# Mutating a minibinder against a Mycobacteroides acyl carrier protein

The target is acyl carrier protein from Mycobacteroides.

Target sequence: MNSGNGTVHGVHEIIRGLAPLRRDEIATTDRIIDDLGYDSVRAVELCVVLEMEFELRPITETEAIGMRTVGDVVGLVLERIASSSNDECLS

Starting binder sequence: SLREAAEEVREYSRGVPNRELAIALYLVYKMVEWGLPKEDIREIIRLARRRAERAGDEEARRLLDKAEGFL

Predicted starting complex, target first:
């Protein structure tokens, strides 16, 4: 909750920067594939960049499938940050 | 094996200072892990190899060549 705005902005910027269909503004309801033009490779790249930027544990393929909209991606990242202190003991 | 070669690429990517190269290396690993089509993996290997050559990173190039050999 408290770090949500900074993280949300960061996630939005990453999604916008990688999107094949560049937009000045993106919305939480924008669809990653249908509206922003992502394909499978770009979606994997998004996961890679998010993992590196926010130091997340690896995003699974199942979790990536659930990232249909910008809001879904933001939600995944926020959830992972909230829980990462419990799961990051592996290294 | 392909998975072992990809794991080496991932481990190496953690120490790579060139961000675009590090992203490309990790992307190769993740595409292998998720089982994306070999032709897509090969395309990203070629991209990563180009970035490694521009950066003068011979170890990255060696690891990429090794991984490509298993495709």
């Amino acid at each position: 909750m408290n770090s949500g705005n900074g993280t949300v902005h960061g996630v939005h910027e990453i999604i916008r920067g990688l999107a094949p269909l560049r937009r000045d503004e993106i919305a939480t309801t924008d669809r990653i594939i249908d509206d922003l033009g992502y394909d499978s490779v770009r979606a994997v790249e998004l996961c890679v960049v998010l993992e590196m930027e926010f130091e997340l544990r690896p995003i699974t393929e199942t979790e990536a499938i659930g990232m249909r909209t910008v809001g879904d991606v933001v939600g995944l990242v926020l959830e992972r940050i909230a829980s990462s202190s419990n799961d990051e003991c592996l290294s | 094996s392909l998975r072992e070669a990809a794991e080496e690429v991932r481990e190496y990517s953690r120490g790579v200072p060139n961000r675009e190269l590090a992203i490309a290396l990790y992307l190769v690993y993740k595409m292998v892990e998720w089982g994306l089509p070999k032709e897509d993996i090969r395309e990203i290997i070629r991209l990563a190899r180009r970035r490694a050559e521009r950066a003068g990173d011979e170890e990255a190039r060696r690891l990429l060549d090794k991984a490509e050999g298993f495709l």

All structures and binding changes here are computed predictions, unconfirmed by measurement.

## 1. Candidate L36F

The binder is altered by L36F, replacing a loop leucine that rests against target Val41 and Val44. Its predicted grip stays about as it was. Phenylalanine keeps those neighbours and also reaches target Ser40, so there seems to be room for a ring but little reward. The starting design remains the running best.

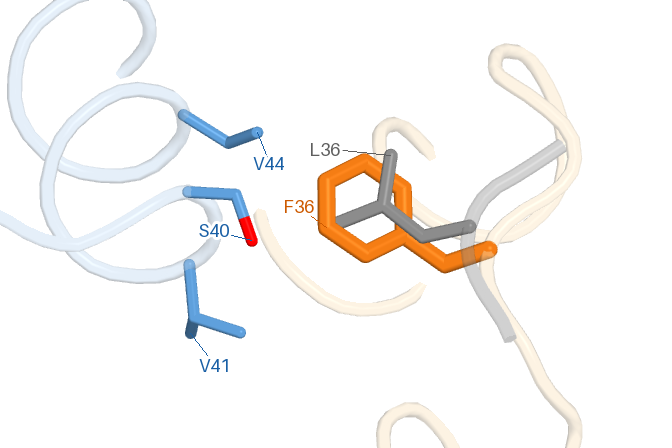
L36F beside target Ser40, Val41 and Val44, with the old side chain gray, the new one orange and target residues blue. In every panel, a dashed line is a polar contact in that particular model; only those that persist from model to model count as bonds in the text.

## 2. Candidate L27V, K30R

In binder helix 2, Leu27 touches target Val44 and Glu45. Binder Lys30 lies across target Val44 and Val48, forms a salt bridge with Glu51 and hydrogen-bonds to the Ile59 backbone. Together, L27V and K30R make predicted binding little different, and neither is kept.

The valine adds target Val48, while the arginine holds Val44 and Glu51 but releases Val48 and Ile59. Binder Tyr26 loses its hydrogen bond to target Glu51, and binder Asp40 gains one to target Ser40. Gains and losses may cancel.

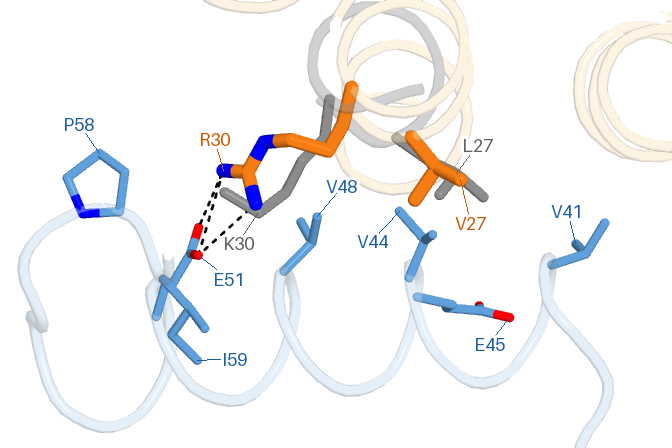
L27V and K30R near target Val44, Glu45, Val48, Glu51 and Ile59.

## 3. Candidate R19W

Binder Arg19, in helix 2, forms a salt bridge with target Glu53. Modelled binding by the R19W variant resembles that of the running best, which stands. Tryptophan gives up the charge pair and leans on target Met52, a nonpolar contact that may compensate.

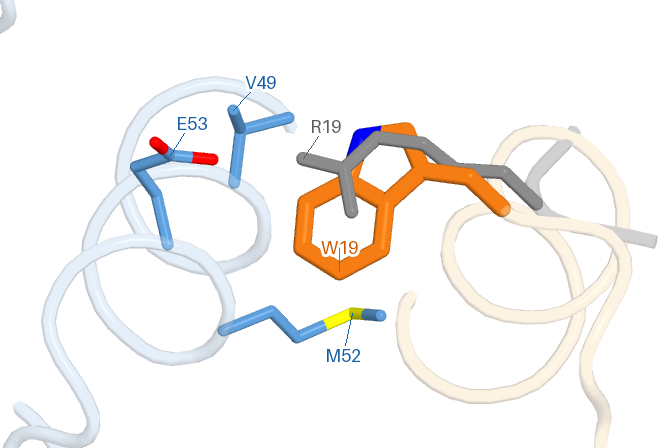
R19W with target Val49, Met52 and Glu53.

## 4. Candidate W34A

Binder Trp34, late in helix 2, nestles against target Val44, Thr60, Glu61 and Ala64. It is the W34A variant that is assessed here, and its computed binding is far weaker than that of the running best.

The variant cannot be placed reliably on the target, so its contacts are unknown. Alanine's methyl group presumably cannot cover the surface that the broad indole ring buries. Tryptophan stays.

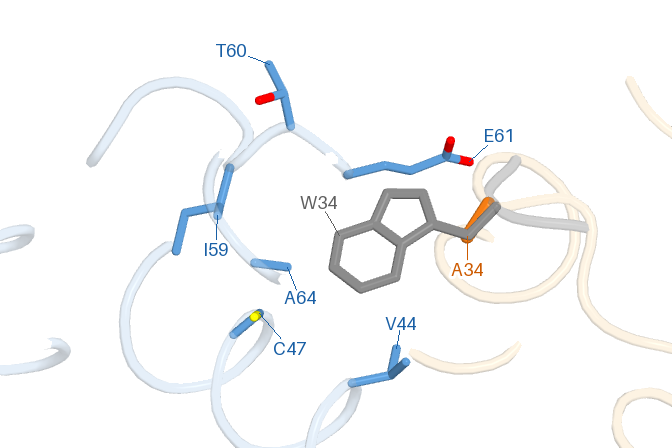
W34A with target Val44, Thr60, Glu61 and Ala64.

## 5. Candidate Y26R, K30E

Binder Tyr26 touches target Val48 and Met52 and hydrogen-bonds to Glu51, the salt-bridge partner of binder Lys30. With Y26R and K30E, engagement with the target is expected to fade sharply, and the pair is dropped.

The new arginine bridges to target Glu51 but loses Met52, while the new glutamate brings negative charge close to Glu51. Repulsion and the lost bond to the target Ile59 backbone are plausible causes, though the mutations' effects cannot be separated.

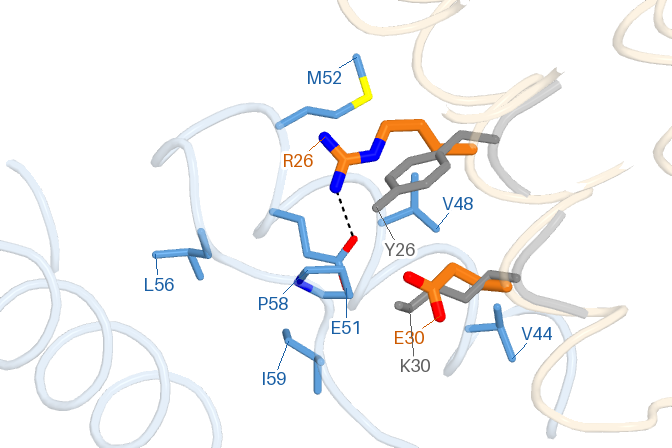
Y26R and K30E near target Val48, Glu51, Met52 and Ile59.

## 6. Candidate E4R, L27M

The binder is altered by E4R, at a helix 1 site with no lasting target contact, and L27M, where leucine meets target Val44 and Glu45. Its predicted grip is thereby tightened, and this becomes the running best.

Methionine keeps leucine's partners and extends to target Val48. Binder Met31 shifts from target Val41 to Val44, which binder Leu36 releases. The flexible methionine may fit the valines better, but reaching Val48 is not enough, since candidate 2 does so too. Binder Arg4 stays out of contact, yet its charge could suit this acidic target.

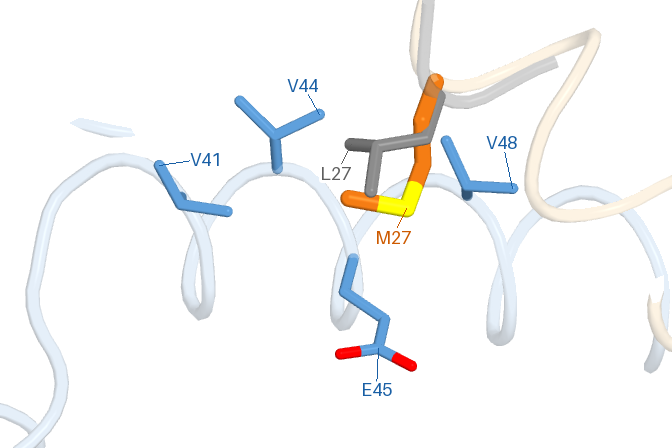
L27M with target Val41, Val44, Glu45 and Val48.

## 7. Candidate Y29S

Binder Tyr29 sits in helix 2 without consistently touching the target. Y29S makes predicted binding stronger and joins E4R and L27M in the running best. Serine also lacks a lasting target contact, so the contacts do not explain the gain.

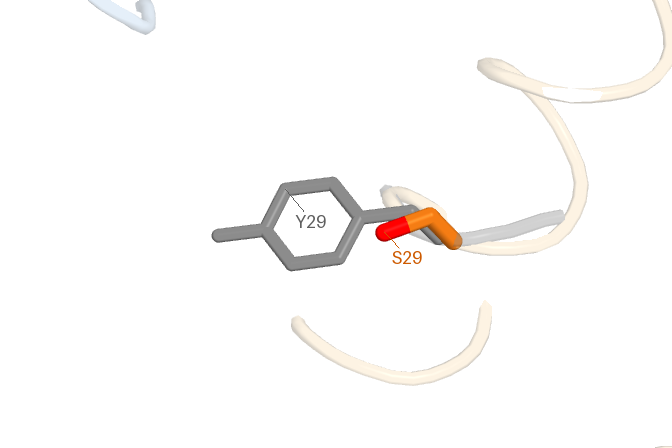
Y29S, with no target residue near enough to draw.

## 8. Candidate M31G, W34E, L36R

Binder Met31 now touches target Val44, binder Trp34 has added target Cys47 to its neighbours, and binder Leu36 meets target Ser40 and Val41. Computed binding by the M31G, W34E, L36R variant trails that of the running best, and it is set aside.

Glycine loses contact, and glutamate only grazes target Ile59 and Glu61. Arginine hydrogen-bonds to target Ser40 and touches Val44, while binder Arg51 gains a salt bridge to target Glu45. The new polar links apparently cannot repay the lost nonpolar packing.

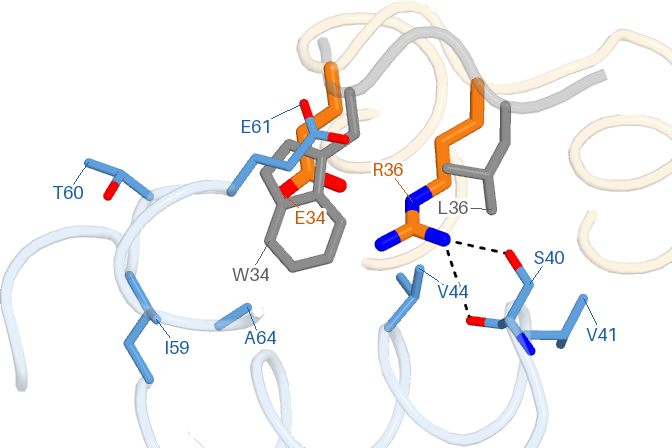
W34E and L36R near target Ser40, Val44, Ile59 and Glu61.

## 9. Candidate R54A

Binder Arg54, in helix 3, has no regular partner on the target. It is R54A that is assessed here, and its predicted binding is on par with that of the running best. Alanine has no partner either, which probably explains the indifference. The mutation is not kept.

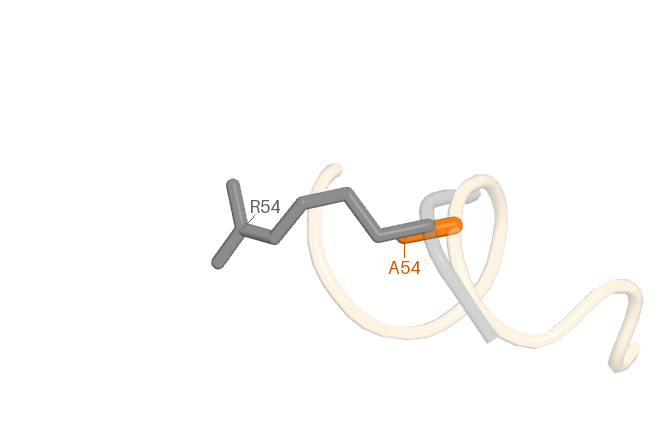
R54A, with no target residue within drawing range.

## 10. Candidate I44S

Binder Ile44, in helix 3, presses against target Val41. The I44S variant's engagement with the target is predicted to fade. Serine loses that contact, although binder Leu36 regains target Val44. A small polar side chain likely leaves target Val41 less well covered, and isoleucine is retained.

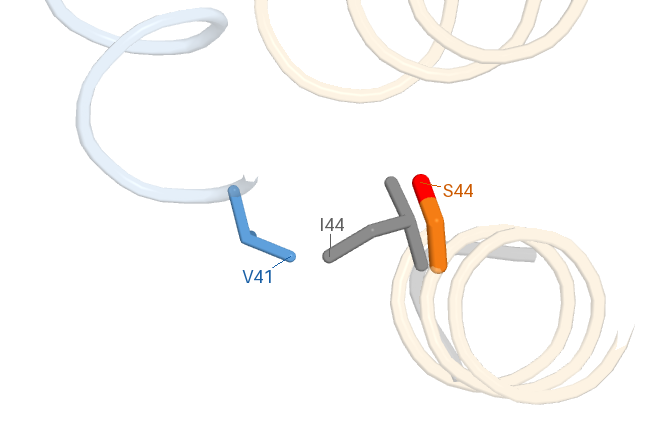
I44S with target Val41.

## 11. Candidate L36F

The binder is again altered by L36F, now with the leucine against target Ser40 and Val41. Its modelled grip is essentially unchanged, and leucine stays. The ring adds target Val44, while binder Trp34 loses target Cys47. In both backgrounds, extra bulk here seems merely tolerated.

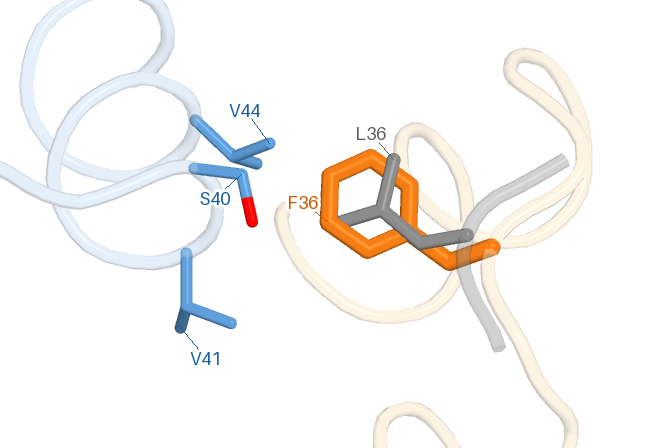
L36F with target Ser40, Val41 and Val44.

## 12. Candidate E7R, Y12H, L47V

Binder Glu7 and Tyr12 in helix 1, and Leu47 in helix 3, make no persistent target contact. Combining E7R, Y12H and L47V makes computed binding stronger, and all three enter the running best.

The replacements also stay off the interface, so contacts offer no explanation. As in candidate 6, a glutamate becomes arginine, which may improve long-range attraction to the acidic target, but no variant isolates that effect.

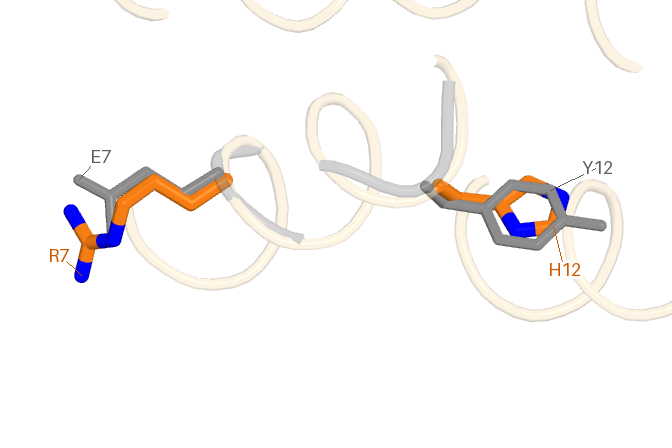
E7R and Y12H, with no target residue close enough to show.

## 13. Candidate I23V, K30G, M31S

Binder Ile23, in helix 2, covers target Val48, Val49 and Met52. Binder Lys30 now touches target Cys47 besides its original partners, and binder Met31 meets target Val44. Predicted binding by the I23V, K30G, M31S variant falls far behind that of the running best, and it is discarded.

Valine retains only target Met52, while glycine and serine just brush Val44. Lysine's salt bridge and backbone bond vanish, though binder Trp34 now bonds to the target Ile59 backbone. Shortening these side chains together probably hollows out the centre of the interface, and glycine may also destabilize the helix.

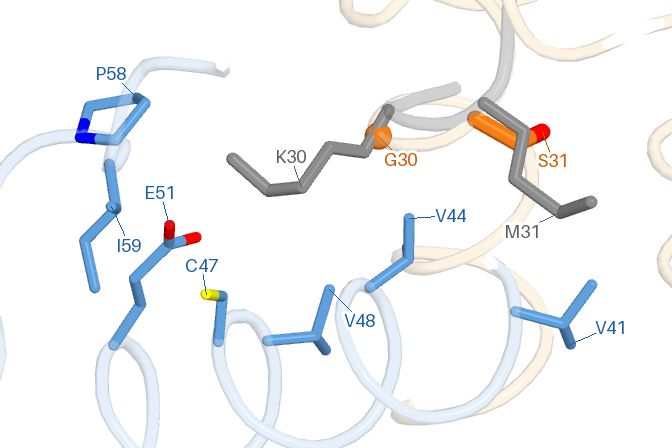
K30G and M31S near target Val44, Cys47, Val48, Glu51 and Ile59.

## 14. Candidate I23W, K30R, D40R

Binder Ile23 and Lys30 start with the contacts just described, and binder Asp40, in helix 3, lies against target Val41. It is the I23W, K30R, D40R variant that is assessed here, and its modelled binding is far weaker than that of the running best, which stands.

Tryptophan trades target Val49 for Glu45. Binder Arg30 keeps lysine's polar links but loses target Val44 and Cys47, and binder Arg40 scarcely reaches target Val41. Binder Met31, Trp34 and Ile44 lose target Val44, Thr60 and Val41, respectively. The combined bulk may keep the surfaces from seating closely.

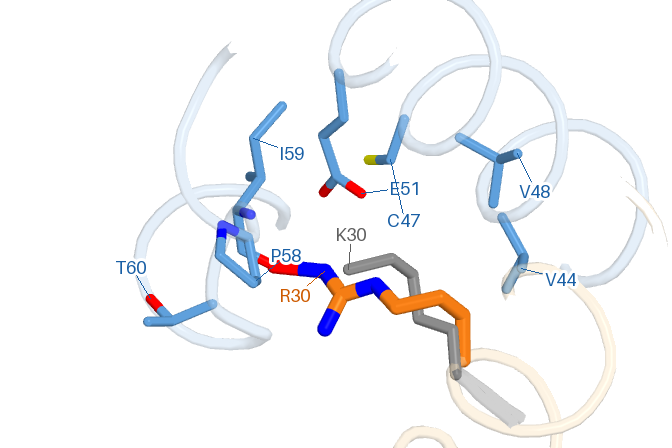
K30R with target Val44, Val48, Glu51 and Ile59.

## 15. Candidate R10V, W34F

Binder Arg10, in helix 1, has no stable target contact, whereas binder Trp34 sits against target Val44, Thr60, Glu61 and Ala64. With R10V and W34F, engagement is expected to fade, so neither is carried forward.

Phenylalanine keeps the same neighbours, while binder Lys30 loses target Cys47 and binder Leu36 gains target Val44. The smaller ring may bury less surface, or removing a positive charge may lessen attraction to the target.

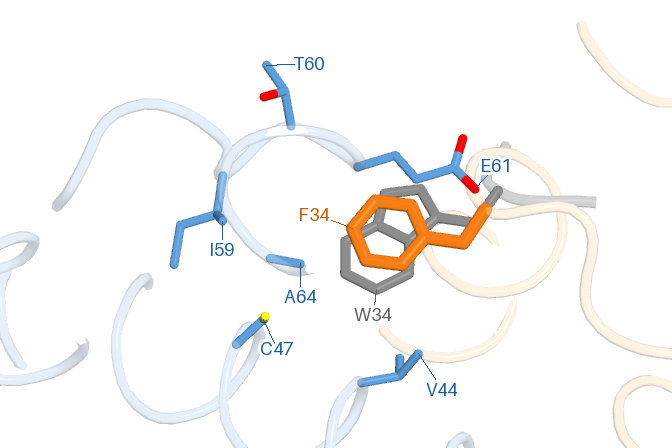
W34F with target Val44, Thr60, Glu61 and Ala64.

## 16. Candidate I23R, Y26M, D40F

The binder is altered by I23R, Y26M and D40F. Beforehand, the isoleucine covers target Val48, Val49 and Met52, the tyrosine touches Val48 and hydrogen-bonds to Glu51, and the aspartate meets Val41. The predicted grip is loosened, and the candidate is dropped.

Arginine gains a salt bridge to target Glu45 but loses Val48. Methionine touches target Val48 and Met52 without bonding to Glu51. Phenylalanine holds target Val41, which binder Ile44 releases. These losses seem to outweigh the new charge pair.

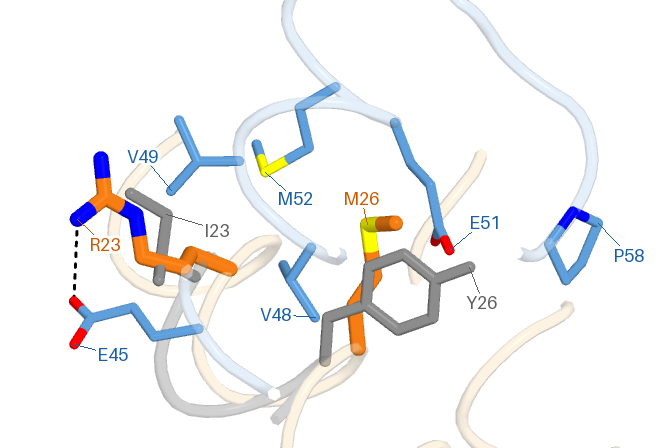
I23R and Y26M near target Glu45, Val48, Val49, Glu51 and Met52.

## What the target wants

The overall best is candidate 12, carrying E4R, E7R, Y12H, L27M, Y29S and L47V. It is predicted to bind far better than the start, through a confidently modelled interface.

Final binder sequence: SLRRAAREVREHSRGVPNRELAIALYMVSKMVEWGLPKEDIREIIRVARRRAERAGDEEARRLLDKAEGFL

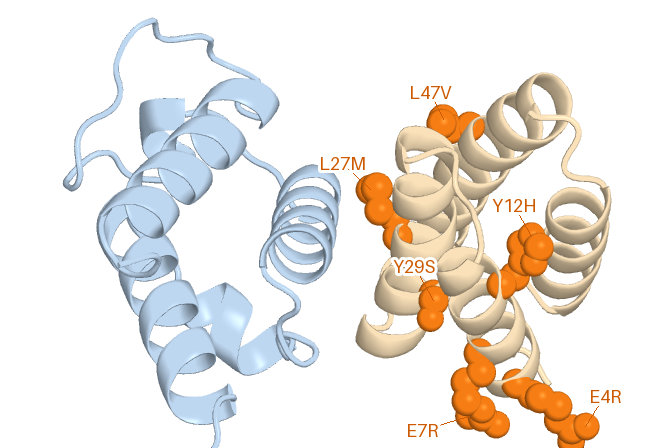
The final complex, with the target pale blue, the binder pale orange and side chains that differ from the start as orange spheres.

The predictions favor a nonpolar binder face over target Val41, Val44, Val48, Val49 and Met52. Binder Ile23, Met27, Met31 and Ile44 supply medium-sized hydrophobic side chains, with leucine or phenylalanine at position 36 and Asp40 alongside. They also favor a large aromatic at binder position 34, preferably tryptophan. Single mutations support Trp34 and Ile44 most directly.

Near target Glu51, the favored binder residues are the hydrogen-bonding Tyr26 and the positive Lys30, which combines packing, a salt bridge and a backbone bond. Binder Arg19's salt bridge appears replaceable. Positions outside the interface matter too, as Y29S shows, and added positive charge there may help.

The predictions argue against shrinking binder Trp34 or making Ile44 small and polar. On the less direct evidence of combined mutations, they also discourage acid or glycine at binder position 30, extra bulk at 23 and 40 together, and trading close nonpolar packing for new salt bridges.